Q: The target is FK506-binding protein 1 from Cryptococcus neoformans var. grubii serotype A.

Target sequence: MGVTVENISAGDGKTFPQPGDNVTIHYVGTLLDGSKFDSSRDRGTPFVCRIGQGQVIRGWDEGVPQLSVGQKANLICTPDYAYGARGFPPVIPPNSTLKFEVELLKVN

Starting minibinder: PAEEEFRRFMAPRVTLLKADTGGRPEEERRRAFRKFMREALEIFKDEISEEGYLRVYRELAKELLQ

All structures and effects on binding here are computed predictions, not measurements.

Is Ala11Arg + Ala19Asn + Glu39Trp, in binder helices 1 and 2, likely to make the binder stickier?

A: No, predicted binding is about unchanged, so the starting design stays. Neither design settles into a reliable pose, so contacts offer no explanation.

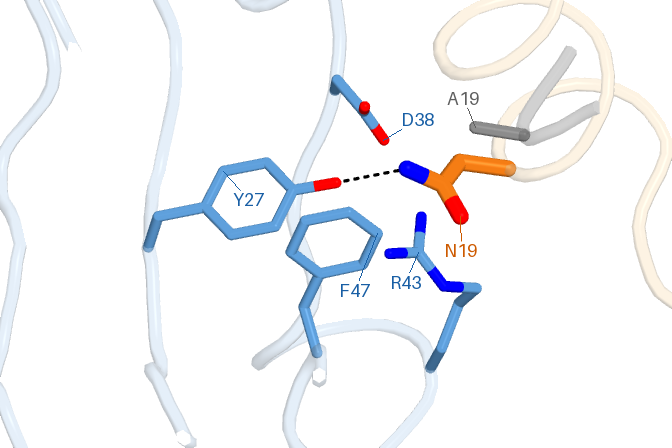
Ala19Asn near target Tyr27, Arg43 and Phe47, with the old side chain gray, the new one orange and target residues blue. Only one of the repeated predictions is pictured each time, with dashes for its possible hydrogen bonds; the text counts only contacts that most of the models share.

Q: Is binding preserved, improved or reduced by Ala11Ser + Leu17Trp, both in helix 1?

A: Predicted binding is reduced, and the pair is dropped. The binder's placement remains too uncertain to say why.

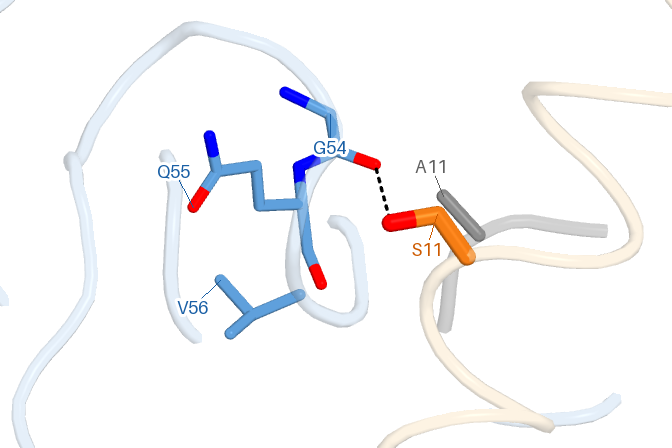
Ala11Ser near target Gly54, Gln55 and Val56.

Q: What would you expect from Ala19Asn + Asp20Leu + Gly22Gln, in helix 1 and the following loop?

A: Much stronger predicted binding, making this the best design so far. Asn19 hydrogen-bonds to target Tyr27, makes a backbone hydrogen bond with Arg43 and rests against Phe47. Leu20 meets target Asp38 and Val91, while Gln22 hydrogen-bonds to target Arg43. Removing a negative charge beside Asp38 plausibly helps, but no substitution can be credited alone.

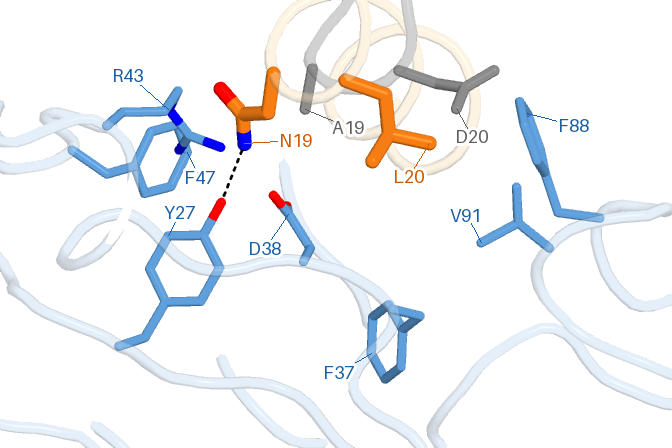
Ala19Asn + Asp20Leu near target Tyr27, Asp38, Arg43 and Val91.

Q: Arg13, in helix 1, hydrogen-bonds to the backbone of target Tyr83 and lies against Tyr83 and Phe88. Say whether Arg13Ile raises binding.

A: It doesn't; it lowers predicted binding. Ile13 still touches both aromatic residues but cannot make the hydrogen bond. That loss may explain why the binder shifts and its Leu16 leaves target Asp38, Tyr83 and Phe88.

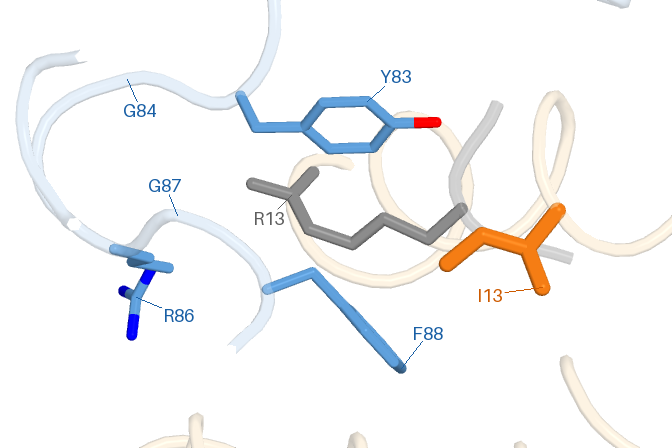
Arg13Ile near target Tyr83 and Phe88.

Q: In helix 2, Ala32 has no lasting target contact and Ile43 touches target Arg86. Is Ala32Leu + Ile43Ser likely to hurt the interaction?

A: No, it is predicted to stay about the same, and neither is kept. Leu32 also lacks a lasting contact, while Ser43 hydrogen-bonds to target Arg86, perhaps an even trade for the lost packing.

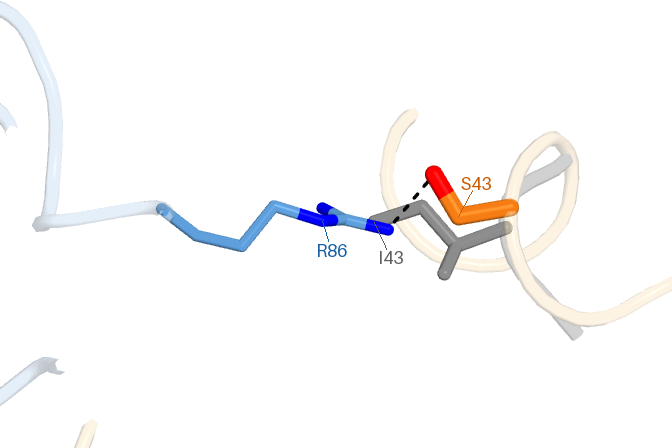
Ile43Ser beside target Arg86.

Q: Pro12, in helix 1, sits against target Val56 and Ile57, and Phe36, in helix 2, against target Phe88. Is Pro12Phe + Phe36Trp worse than the best design so far?

A: Yes, it is predicted to be far worse. Phe12 reaches target Phe47, Val56 and Trp60, but Trp36 disengages, the binder moves, and its Arg13 loses target Tyr83. The added bulk at either position may be responsible.

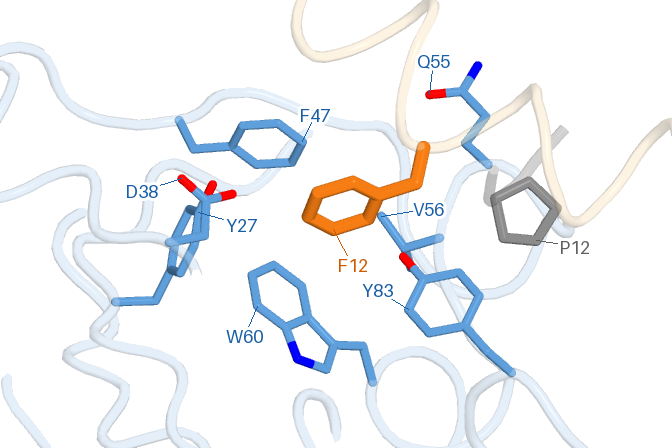
Pro12Phe near target Phe47, Val56 and Trp60.

Q: Is Arg13Val, replacing the arginine bonded to target Tyr83, likely to make the binder stickier?

A: No, it is predicted to be less sticky, so Arg13 stays. Val13 touches only target Phe88. As with isoleucine, the pose changes and binder Leu16 loses contacts, suggesting that arginine helps position the helix.

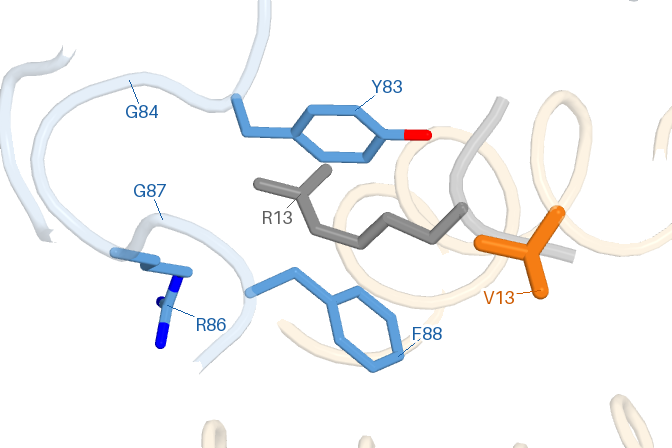
Arg13Val near target Tyr83 and Phe88.

Q: Ala11 only grazes target Gly54 and Gln55, and Glu39 has no consistent partner. Does Ala11Arg + Glu39Trp preserve, improve or reduce binding?

A: It improves predicted binding, and both are carried forward. Arg11 lies against target Gly54 and Gln55, and Trp39 against target Arg86 and Pro89, probably broadening the interface. The pair shows no benefit in the first variant, perhaps because it needs an already well-seated binder.

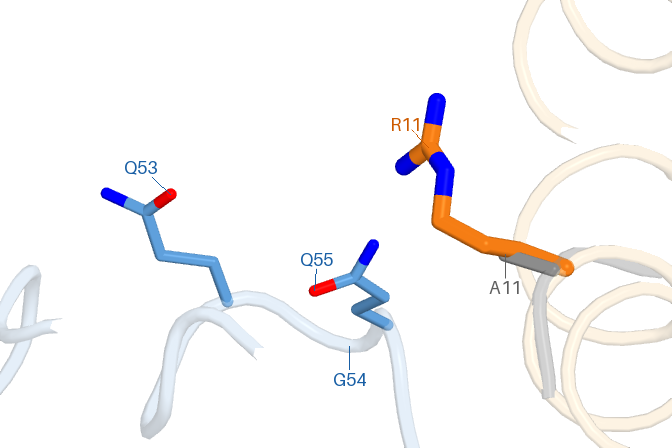
Ala11Arg near target Gln53, Gly54 and Gln55.

Q: Asn19 bonds to target Tyr27 and Arg43, while Phe36 and Ile43 touch target Phe88 and Arg86, respectively. What should Asn19Glu + Phe36Val + Ile43Gln do to binding?

A: Probably nothing, by the prediction, so none is kept. Glu19 exchanges the bond to target Tyr27 for a salt bridge with Arg43, which loses its hydrogen bond to binder Gln22. Val36 still touches target Phe88, and Gln43 hydrogen-bonds to target Arg86. Gains and losses may cancel.

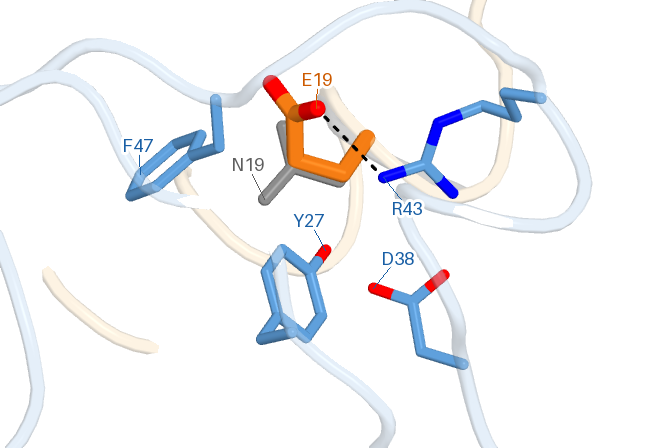
Asn19Glu near target Tyr27, Arg43 and Phe47.

Q: Pro12 contacts target Val56 and Ile57, and Leu20 contacts target Asp38 and Val91. Does Pro12Glu + Leu20Val raise binding?

A: It doesn't; predicted binding falls sharply. Both positions keep their partners, so the contacts alone don't explain it. Placing a charge against hydrophobic residues could be costly, as could valine's shorter reach and weaker helix preference.

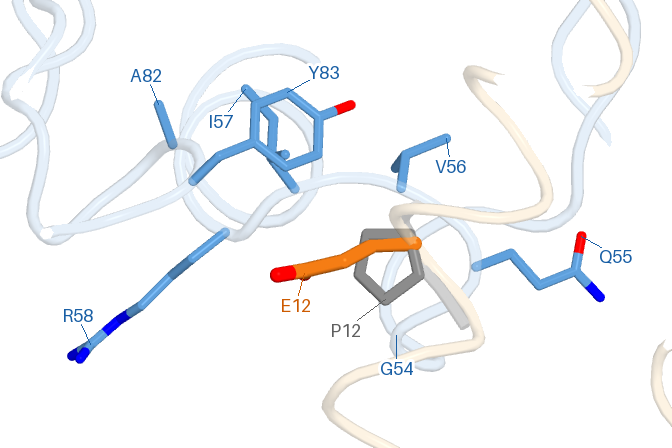
Pro12Glu near target Val56 and Ile57.

Q: Arg11 touches target Gly54 and Gln55. Thr15, one helical turn along, meets target Phe47 and hydrogen-bonds to the Gln55 backbone. Is Arg11His + Thr15Leu likely to hurt?

A: Yes, it is expected to hurt binding. His11 retains only target Gln55, and Leu15 touches target Phe47 and Gln55 without the hydrogen bond. Losing threonine's hydroxyl is a plausible cause, though it is not isolated here.

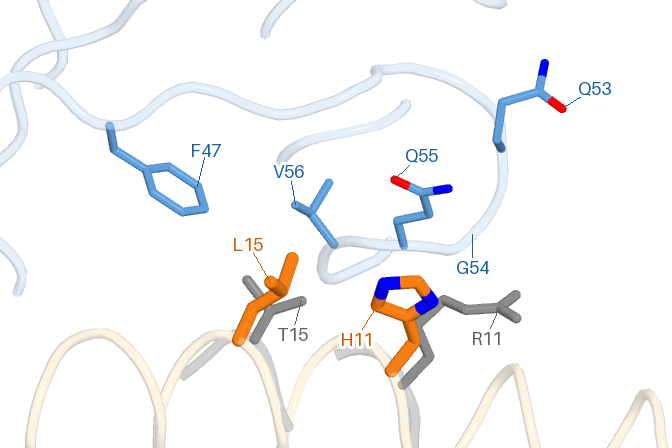
Arg11His + Thr15Leu near target Phe47, Gly54 and Gln55.

Q: Phe36 leans on target Phe88. Is the Phe36Ala variant worse than the best design so far?

A: No, it is predicted to bind better and is kept. Ala36 still touches target Phe88, which gains binder Trp39 as a partner, while binder Leu16 trades Phe88 for target Ile92. The smaller side chain may let this target loop fit more comfortably.

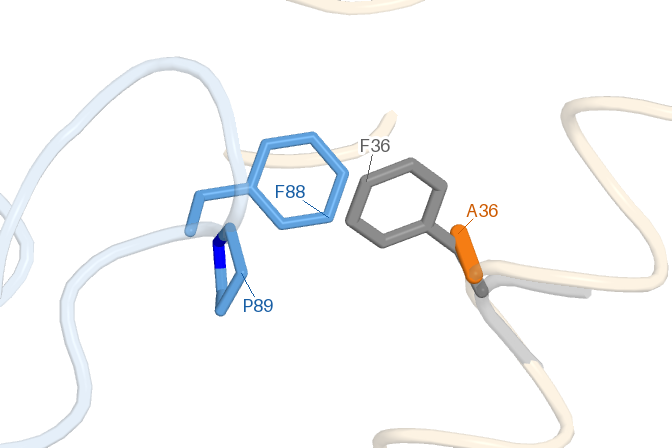
Phe36Ala near target Phe88 and Pro89.

Q: Ile43 rests on target Arg86. Is Ile43Glu likely to make the binder stickier?

A: No, modelled binding is about unchanged, and Ile43 stays. Glu43 adds a salt bridge with target Arg86, but the cost of shedding water from the charges may offset it.

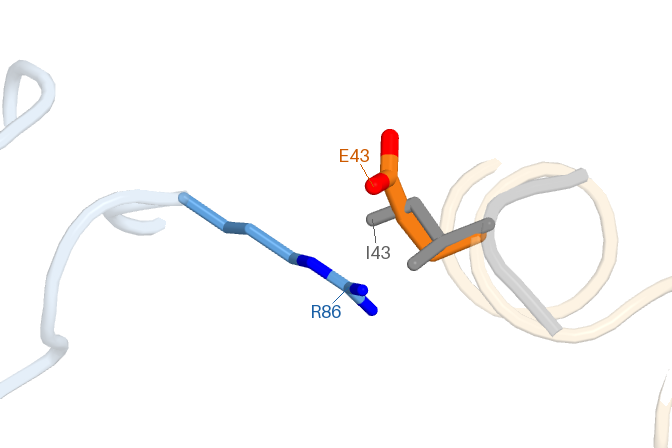
Ile43Glu beside target Arg86.

Q: Arg11 contacts target Gly54 and Gln55, and Trp39 covers target Arg86, Phe88 and Pro89. Is binding preserved, improved or reduced following Arg11His + Trp39Arg?

A: Preserved, in the prediction, and neither is adopted. His11 keeps target Gln55, while Arg39 merely brushes target Pro89. The contacts don't explain this tolerance, but it points toward Thr15Leu as the cause of the loss with Arg11His + Thr15Leu.

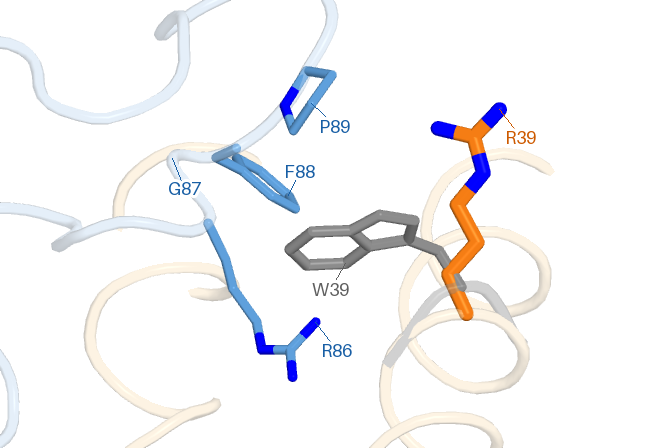
Trp39Arg near target Arg86, Phe88 and Pro89.

Q: Arg13 now bonds to the backbones of target Tyr83 and Gly87, and Asn19 to target Tyr27 and Arg43. What would you expect Arg13Leu + Asn19Gln to do?

A: Weaken predicted binding greatly. Leu13 still lies against target Tyr83 and Phe88 but lacks arginine's hydrogen bonds, and the longer Gln19 loses target Tyr27. Packing alone seems unable to replace these polar contacts.

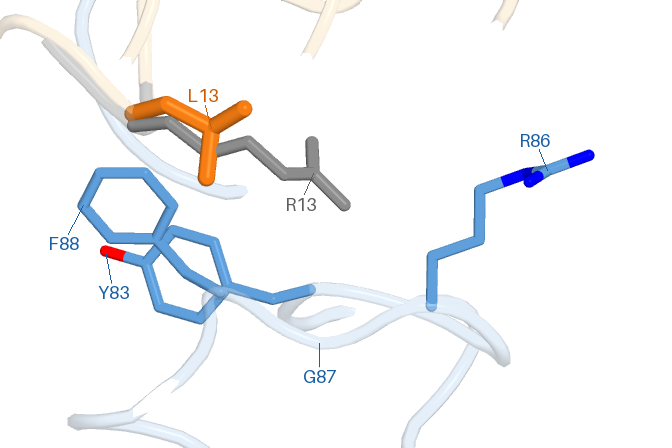
Arg13Leu near target Tyr83, Gly87 and Phe88.

Q: Gln22 hydrogen-bonds to target Arg43, while Tyr53, in binder helix 3, has no regular target contact. Say whether Gln22Phe + Tyr53Phe raises binding.

A: It doesn't; computed binding is about flat, so neither is kept. Phe53 likewise finds no partner, and Phe22 lies against target Arg43. An aromatic ring beside arginine may compensate for the missing hydrogen bond.

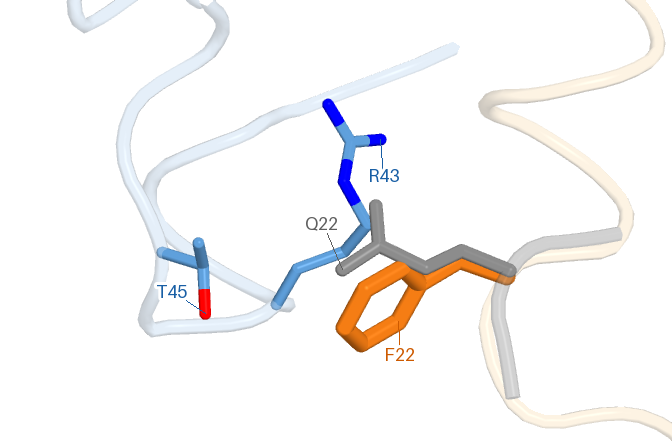
Gln22Phe near target Arg43 and Thr45.

Q: Leu16 nestles among target Phe37, Asp38, Tyr83 and Ile92. Leu20 touches target Asp38 and Val91, and Trp39 spans target Arg86, Phe88 and Pro89. Is Leu16Met + Leu20Met + Trp39Tyr likely to hurt?

A: Yes, it is predicted to hurt badly. The methionines keep similar surroundings, and Tyr39 hydrogen-bonds to the backbone of target Arg86 but leaves Phe88. Binder Asn19 loses its bond to target Tyr27, and binder Gln22 loses target Arg43. The flexible methionines may seat helix 1 less precisely, though the three effects cannot be separated.

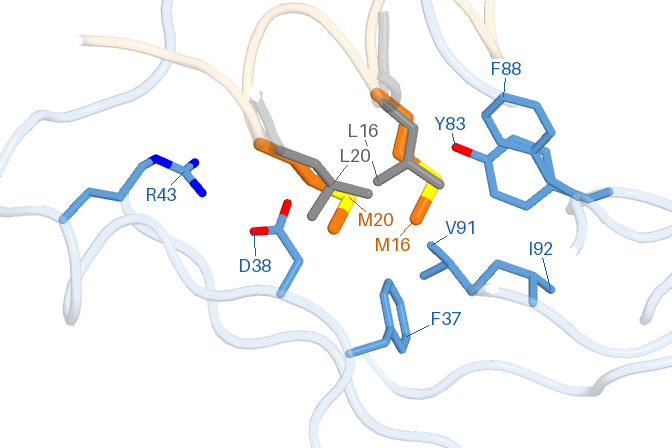
Leu16Met + Leu20Met near target Phe37, Asp38, Val91 and Ile92.

Q: Which design is best overall?

A: The one carrying Ala11Arg + Ala19Asn + Asp20Leu + Gly22Gln + Phe36Ala + Glu39Trp. It has a confidently modelled interface and is predicted to bind far better than the start.

Final sequence: PAEEEFRRFMRPRVTLLKNLTQGRPEEERRRAFRKAMRWALEIFKDEISEEGYLRVYRELAKELLQ

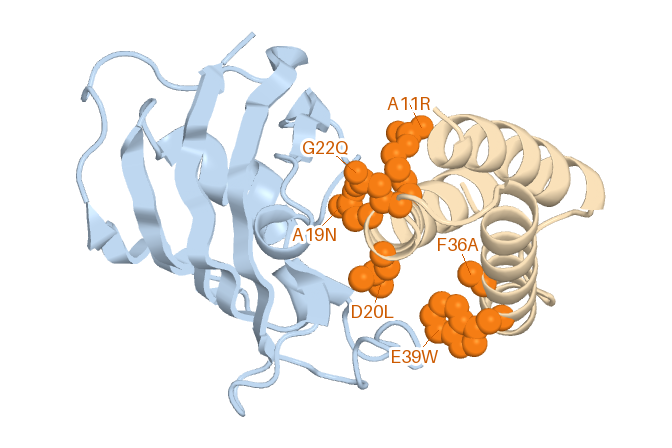
The final complex, with the target pale blue, the binder pale orange and side chains that differ from the start as orange spheres.

Q: What does this target want from a binder?

A: The predictions favor an interface carried by binder helix 1, combining snug hydrophobic packing with well-placed hydrogen bonds. The clearest preference is arginine at 13, reaching the target backbone at Tyr83 and Gly87. Combined variants also support nonpolar Pro12, Leu16 and Leu20, along with short polar Thr15 and Asn19 facing target Gln55 and Tyr27.

In helix 2, alanine at 36 is favored over phenylalanine beside target Phe88. Binder Arg11 and Trp39 help as a pair but appear replaceable, and positions 22 and 43 tolerate varied chemistry.

The predictions disfavor aliphatic residues at 13 and, less certainly, bulk or charge at 12, leucine at 15 and methionines at 16 and 20. An extra hydrogen bond or salt bridge to target Arg86 brings no evident gain.